Fitting a nanobody to a HicB-like antitoxin

The surface this nanobody covered was one face of a helix, together with the loop that follows it and a neighboring stretch of loop and strand. It offered a mix of hydrophobic, polar and charged side chains. The target was a HicB-like antitoxin domain-containing protein from Vagococcus, and the sequence used may represent just one domain of it.

Target sequence: MVVEYVALFKKKEDQYIVSFPDIPDPTTEGESLESAKLNAIECLKFSLSSEKKLPKSSEMDTLEGKYHQYILSLIQVEL

Starting nanobody: QVQLQESGGGLVEAGGSLRLSCLGSGLTSSIYLMGWFRQAPGKEREFVASIKSSDGSTNYADSVKGRFTISRDNAKNTVYLQMSSLKPEDTAVYYCAGAIRGRPPVWGQGTQVTVSS

Predicted starting complex, target first:
């Protein structure tokens, strides 16, 4: 099963910090945007595998309106 | 830095029991979710069980529900997986993992569990 959630990427010093508006606990980081995306897939997969019910996902357009200072990307994980 | 080390694996007959341990060292207070995963030969790593630090709530893969129990001993920085009614299909390398805010998950090196028929 493939699910999608929007991740927020914020550059801070020498790294990108990743968070998920729809999922309160998983956050991660990477030294580049590419490595941060890979780490986001891993931490999201762990978090979602640990949930009895999957959280509702928000639409990209809605989140773009709220999080102007972030880079946004859809993160897909296979469960 | 956080490190995880599994132990307790071994050879057991079908229907038997084992208890796996996952010892954490370093800044383990930063772990908000602990879990067990397993990987059988030629298969992808799959979720087994998890326990949340905040409220101790647990989740299990359907294939192990009713047979496996995850638990935590905070004083020992140890998470356990009690496995009962073991089946040959439970044969795998079992990995402990910890989720940490702001970092990728931490993984142990794995412990082999072999269930003979």
């Amino acid at each position: 099963m493939v699910v999608e959630y929007v991740a927020l990427f914020k550059k801070k010093e020498d790294q990108y910090i990743v968070s998920f508006p729809d999922i309160p606990d998983p956050t991660t980081e990477g030294e580049s945007l590419e490595s941060a995306k890979l780490n986001a897939i891993e931490c999201l997969k762990f978090s979602l595998s640990s949930e009895k019910k999957l959280p509702k996902s928000s639409e990209m357009d809605t989140l773009e309106g709220k999080y102007h200072q972030y880079i946004l990307s859809l993160i897909q994980v296979e469960l | 830095q956080v490190q995880l080390q599994e132990s307790g694996g071994g050879l057991v007959e079908a229907g038997g029991s084992l208890r796996l341990s996952c010892l954490g060292s370093g800044l383990t207070s930063s772990i908000y979710l602990m879990g067990w995963f397993r990987q059988a030969p030629g298969k992808e790593r799959e979720f087994v069980a998890s326990i949340k630090s905040s409220d101790g709530s647990t989740n299990y893969a359907d294939s192990v529900k009713g047979r496996f129990t995850i638990s935590r001993d905070n004083a020992k920085n140890t998470v356990y997986l009690q496995m009962s009614s073991l089946k040959p299909e439970d044969t795998a390398v079992y990995y402990c993992a910890g989720a940490i805010r702001g970092r990728p998950p931490v993984w142990g090196q794995g412990t082999q569990v072999t269930v003979s028929s």

All structures and changes in binding here were predicted, and none was measured. Residues are numbered sequentially along each chain, without an antibody numbering scheme. Each step mutated the reference, meaning the best design so far, and was compared with it.

The first step was G35S in the binder's CDR1, where the glycine only grazed the target's F46. The prediction was that taking on this mutation would severely impair engagement with the target. The variant could not be placed reliably. Glycine has no side chain, so even a small serine may have crowded the space beside F46.

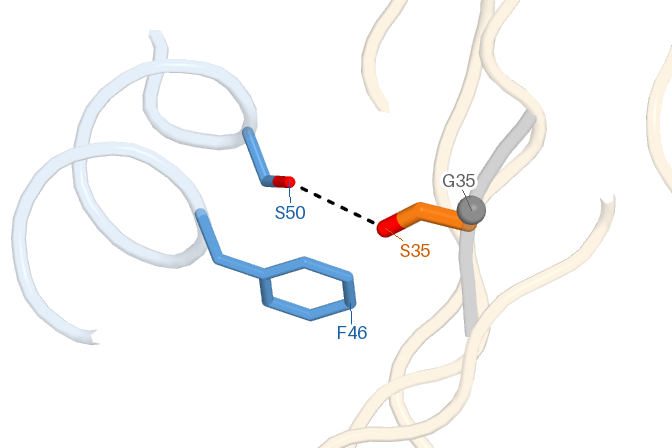
G35S near the target's F46 and S50, with the old side chain in gray, the new one in orange and target residues in blue. The close-ups each come from a single predicted structure, whose polar contacts are dashed; the discussion ignores those that don't recur across predictions.

Next came L33M, also in CDR1. The leucine rested against the target's F46 and S50. The modeled complex suggested that methionine loosened binding relative to the reference. It touched the same residues, but the hydrogen bond between the binder's S50 and the target's S50 disappeared. Perhaps the branched leucine held this area in place better than a longer, more flexible chain.

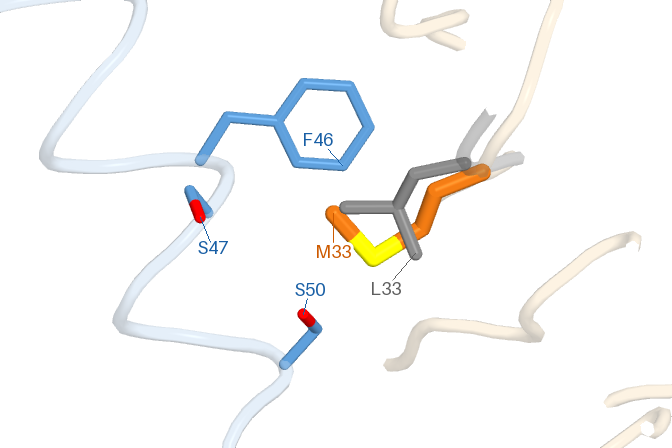
L33M beside the target's F46, S47 and S50.

Step three combined Y32G in CDR1 with G98F and P105E in CDR3. Y32 lay against the target's D25, G98 brushed F46, and P105 sat on E42, C43 and F46. According to the structural model, binding decreased sharply, and no dependable pose emerged. Losing a ring, adding bulk near F46 and placing an acid beside E42 were all plausible costs, but this step could not separate them.

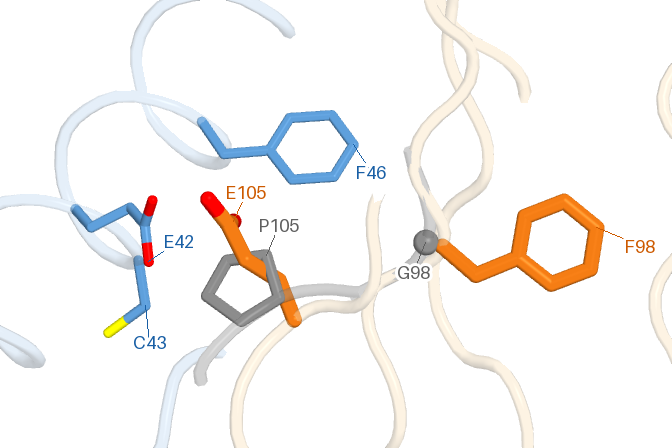
P105E and G98F with the target's E42, C43 and F46, the variant laid onto the earlier design's pose.

P104Y replaced a CDR3 proline that leaned on the target's N39. It amounted to a major downgrade in predicted binding, with the nanobody's position left uncertain. Proline is compact and restricts the backbone, so a tyrosine may have been too large for the site or let the loop lose its shape.

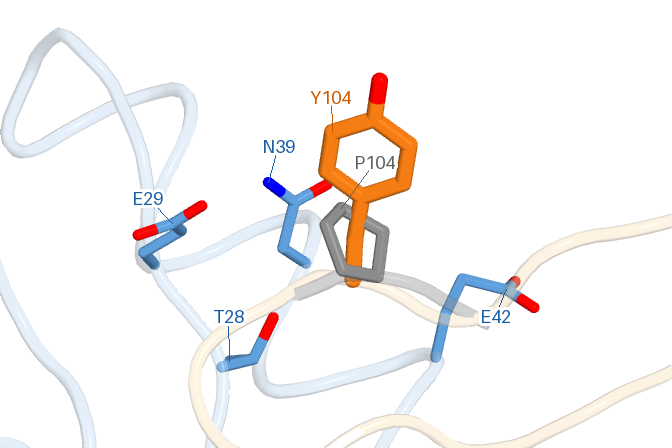
P104Y among the target's T28, E29, N39 and E42.

Y32K swapped the ring lying against the target's D25 for a positive charge. With this mutation, engagement was expected to be badly impaired. The model found no convincing arrangement for the pair. Lysine beside aspartate looks attractive on paper, but a flexible chain probably could not replace the broad surface of the tyrosine.

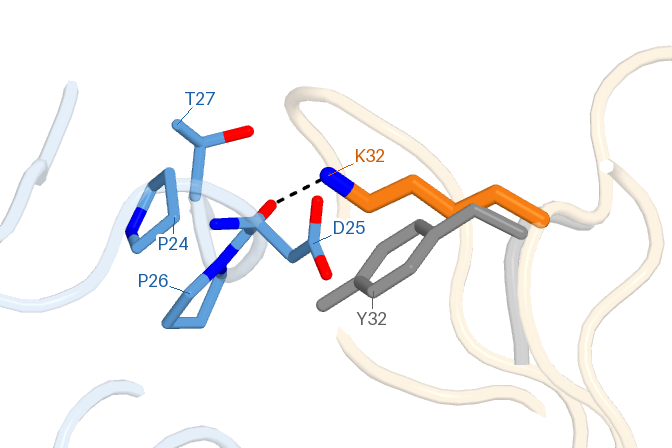
Y32K next to the target's P24, D25, P26 and T27.

R101V changed the CDR3 arginine that formed a salt bridge with the target's D25. The modeled complex pointed to looser binding than the reference. Valine made only glancing contact with T27. Being short and uncharged, it had no way to keep the salt bridge, which likely explained the loss.

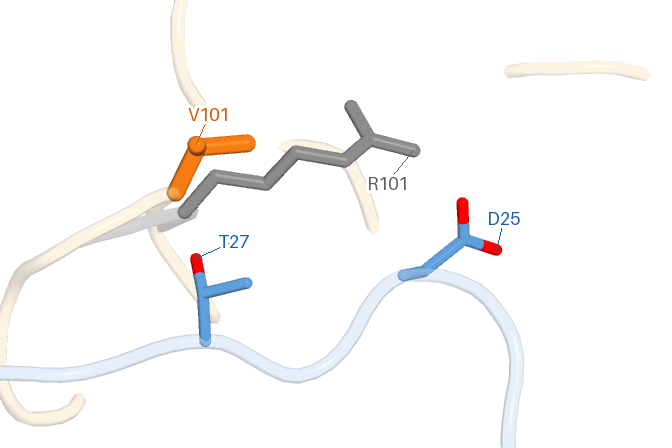
R101V with the target's D25 and T27.

Step seven brought together Y32F, G35S and R101H. The binder's Y32 and R101 both met the target's D25, while G35 lay just within reach of F46. The structural model indicated a steep drop in binding and gave no trustworthy pose. G35S had been enough to do that alone, so little could be learned about the phenylalanine or the histidine.

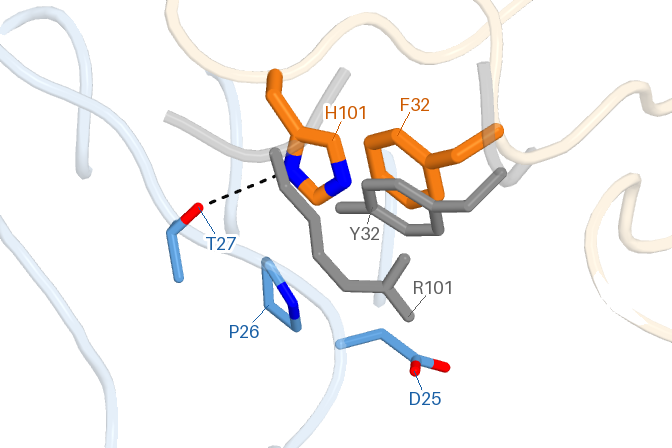
R101H and Y32F around the target's D25, P26 and T27.

K52Y altered a CDR2 lysine that made a salt bridge with the target's E51. This counted as an upgrade to predicted binding, and the variant became the reference. The tyrosine hydrogen-bonded to E51 and also packed against the target's S50, while the binder's own S50 gave up its packing there. An aromatic ring tipped with a hydroxyl seemed to suit the end of the helix, covering surface while still offering the glutamate a partner.

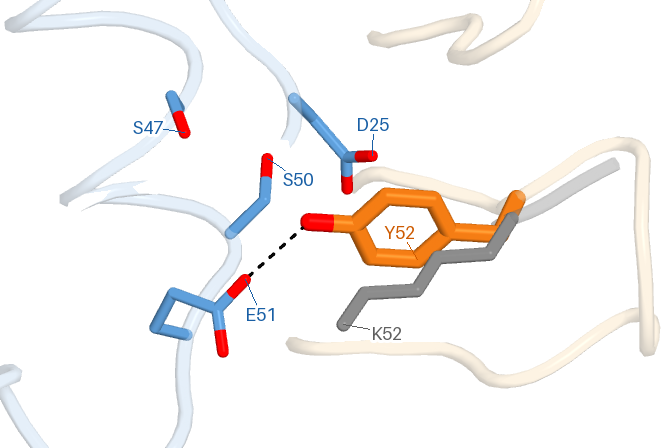
K52Y with the target's D25, S47, S50 and E51.

Y32N put a small amide in place of the CDR1 ring resting on the target's D25. A binder carrying it was predicted to engage far more weakly, and its placement was unresolved. Asparagine can donate hydrogen bonds to an aspartate, yet it fared poorly, as lysine had. Both results suggested that tyrosine's size and shape mattered here.

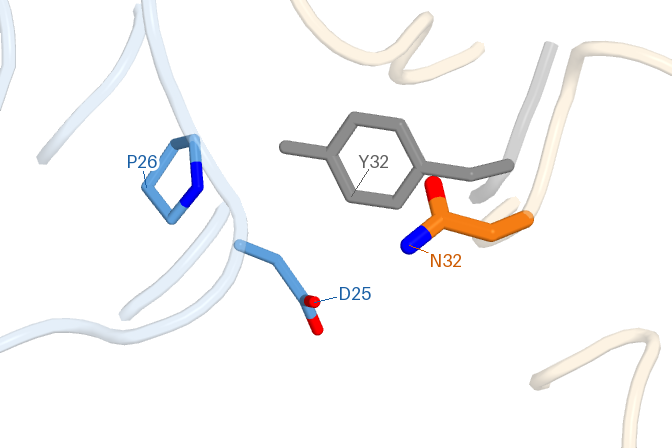
Y32N beside the target's D25 and P26.

Step ten joined L33A and G35R in CDR1 with T58V in CDR2. L33 covered the target's F46 and S50, G35 skimmed F46, and T58 made a backbone hydrogen bond to the target's K52. The modeling suggested much looser binding, without settling on a credible complex. Arginine at a position that had not tolerated serine was an obvious suspect, as was the trimmed leucine, though none of the mutations was tested alone.

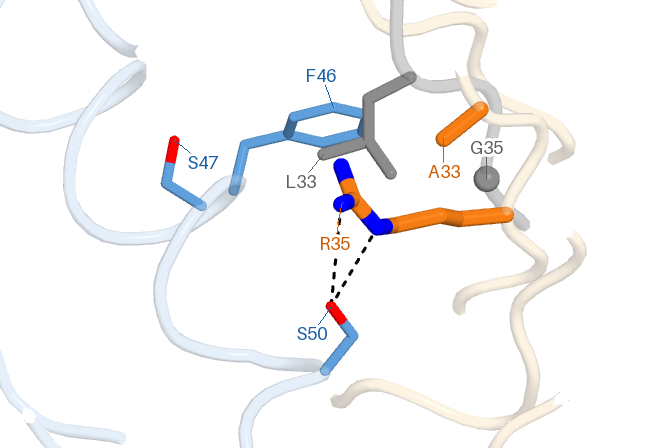
G35R and L33A near the target's F46, S47 and S50.

P105A replaced the CDR3 proline that sat on the target's E42, C43 and F46. According to the model, binding fell a long way, and the nanobody had no well-defined position. Alanine probably supplied too little hydrophobic bulk to fill this spot on the helix.

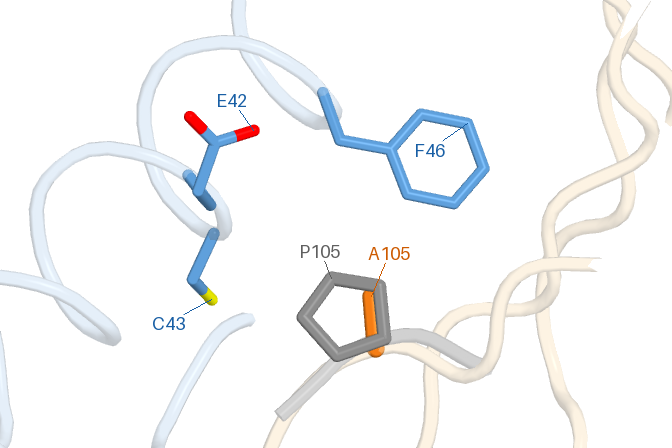
P105A against the target's E42, C43 and F46.

Step twelve made S50I in CDR2 along with R101S and G102K in CDR3. The binder's S50 hydrogen-bonded to the target's S50, R101 paired with D25, and the backbone of G102 hydrogen-bonded to T27. Together they were a severe downgrade to computed binding, leaving no reliable pose. Isoleucine lacks the hydroxyl, serine lacks the charge, and lysine may have disturbed the close backbone approach, but the blame could not be divided.

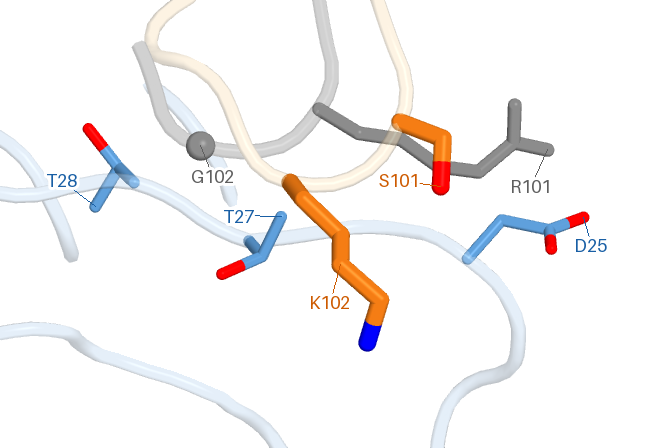
G102K and R101S by the target's D25, T27 and T28.

Y52T shortened the CDR2 residue that packed on the target's S50 and hydrogen-bonded to E51. The forecast for a binder with this mutation was greatly impaired engagement. Threonine kept no consistent contact with the target. Nearby, the binder's N59 moved its hydrogen bond from the backbone of the target's S49 to that of S50, and leaned on the target's K52. Lysine and tyrosine had both reached E51, so a hydroxyl on a short side chain apparently was not enough.

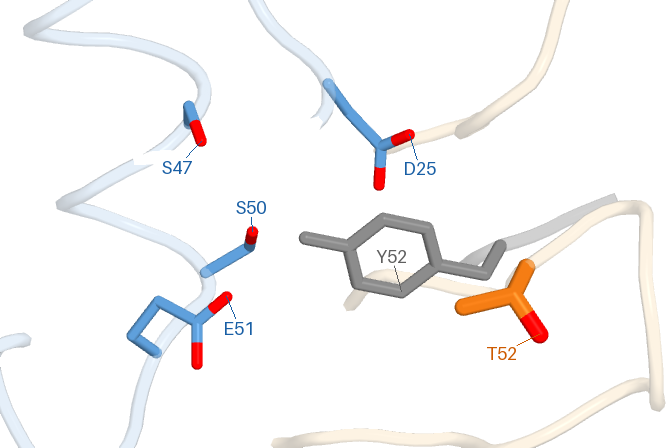
Y52T with the target's D25, S47, S50 and E51.

A99L enlarged a CDR3 alanine that touched the target's F46. The modeled complex suggested tighter binding, and this variant took over as the reference. Leucine contacted C43 as well as F46, likely filling hydrophobic space that alanine had left open. Its surroundings adjusted too: the binder's P105 came off F46, P104 reached the target's E29, and N59 gained packing and a hydrogen bond with the target's K52.

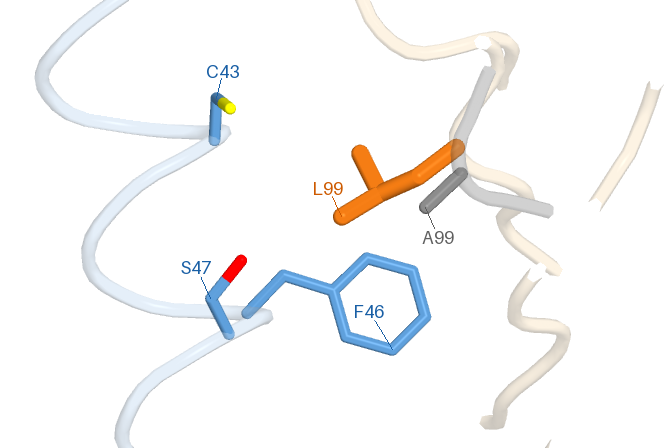
A99L against the target's C43, F46 and S47.

R101D reversed the charge of the CDR3 residue salt-bridged to the target's D25. In the structural model, binding decreased. The aspartate made only faint contact with D25 and T27. Like charges may have repelled, but neutral valine had also lost ground, so the missing salt bridge was the simplest shared explanation.

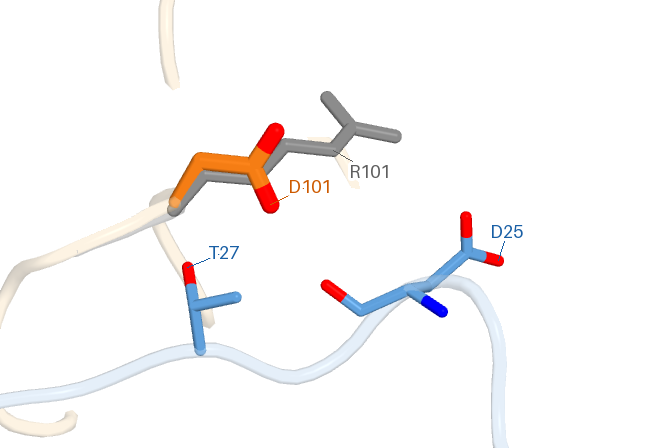
R101D near the target's D25 and T27.

Step sixteen combined T58W in CDR2 with R103L and P105V in CDR3. In the reference, T58 scarcely touched the target's K52, R103 had a backbone hydrogen bond to T28 and a salt bridge with E29, and P105 rested on E42 and C43. The set was an upgrade to predicted binding and became the new reference.

The tryptophan packed on the target's K52 and made a backbone hydrogen bond to it, while the binder's N59 lost its contacts with that lysine. L103 kept the bond to T28 without the salt bridge, and V105 kept the proline's contacts. A large ring along the lysine's hydrocarbon chain may have helped, but no single mutation could be credited.

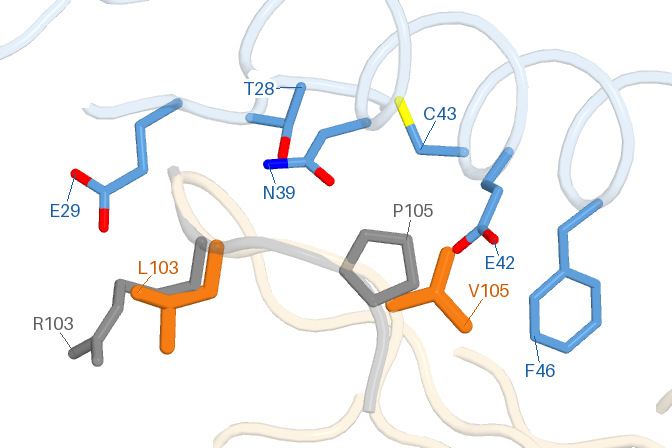
P105V and R103L with the target's T28, E29, N39, E42, C43 and F46.

P104F replaced the CDR3 proline lying against the target's N39. Engagement was predicted to be heavily impaired by this mutation. The phenylalanine only brushed T28 and C43. Although the binder's V105 picked up F46, G102 lost its backbone-to-backbone hydrogen bond with the target's T27. As with tyrosine earlier, an aromatic ring here seemed to upset the loop's fit.

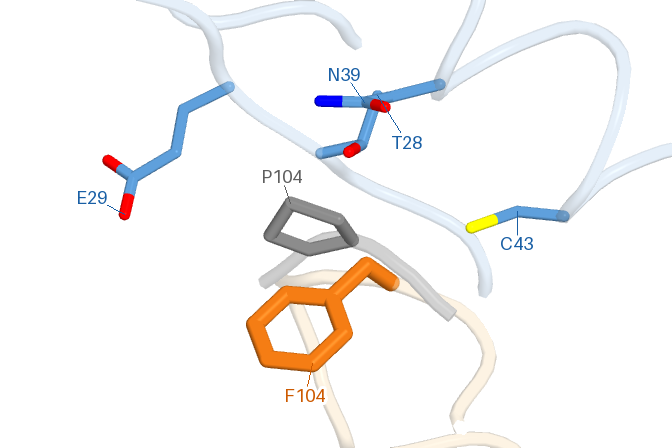
P104F among the target's T28, E29, N39 and C43.

The best design overall came from step sixteen and carried K52Y, T58W, A99L, R103L and P105V. Its predicted binding was far better than that of the starting nanobody, and its interface was modeled with confidence.

Final nanobody: QVQLQESGGGLVEAGGSLRLSCLGSGLTSSIYLMGWFRQAPGKEREFVASIYSSDGSWNYADSVKGRFTISRDNAKNTVYLQMSSLKPEDTAVYYCAGLIRGLPVVWGQGTQVTVSS

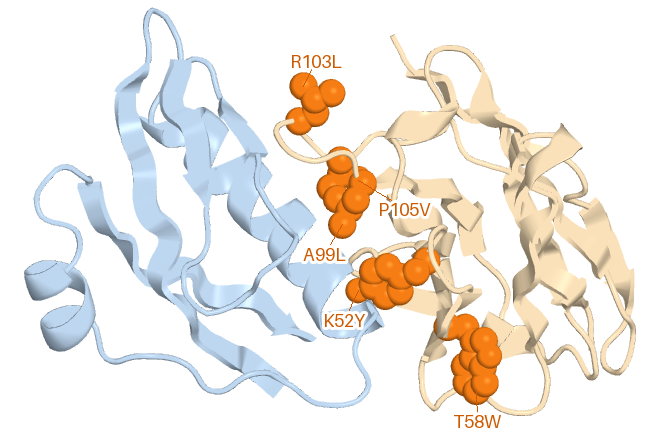
The whole final complex, with the target in pale blue, the binder in pale orange and the side chains that differ from the start as orange spheres.

On this target, the predictions favored a closely fitted hydrophobic cover for F46 and C43. The binder's L33, F37, A97 and L99 surrounded F46, with leucine preferred to methionine at 33 and to alanine at 99. Position 105 appeared to need the moderate bulk of proline or valine against E42 and C43, while W107 packed on and hydrogen-bonded to E42.

At the end of the helix, the models favored tyrosine at binder position 52, long enough to reach the target's E51 while covering its S50. The best design also kept a serine at 50 for hydrogen bonding and placed tryptophan at 58 against the target's K52, though neither was tested alone. Around the target's D25, the preferred partners were tyrosine at 32 and arginine at 101. The backbones of G102 and L103 bonded to T27 and T28, with P104 probably holding the loop in shape.

The predictions argued against adding a side chain at binder position 35, putting an aromatic ring at 104, shrinking 52 or 105, replacing the ring at 32 with lysine or asparagine, and giving up the positive charge at 101.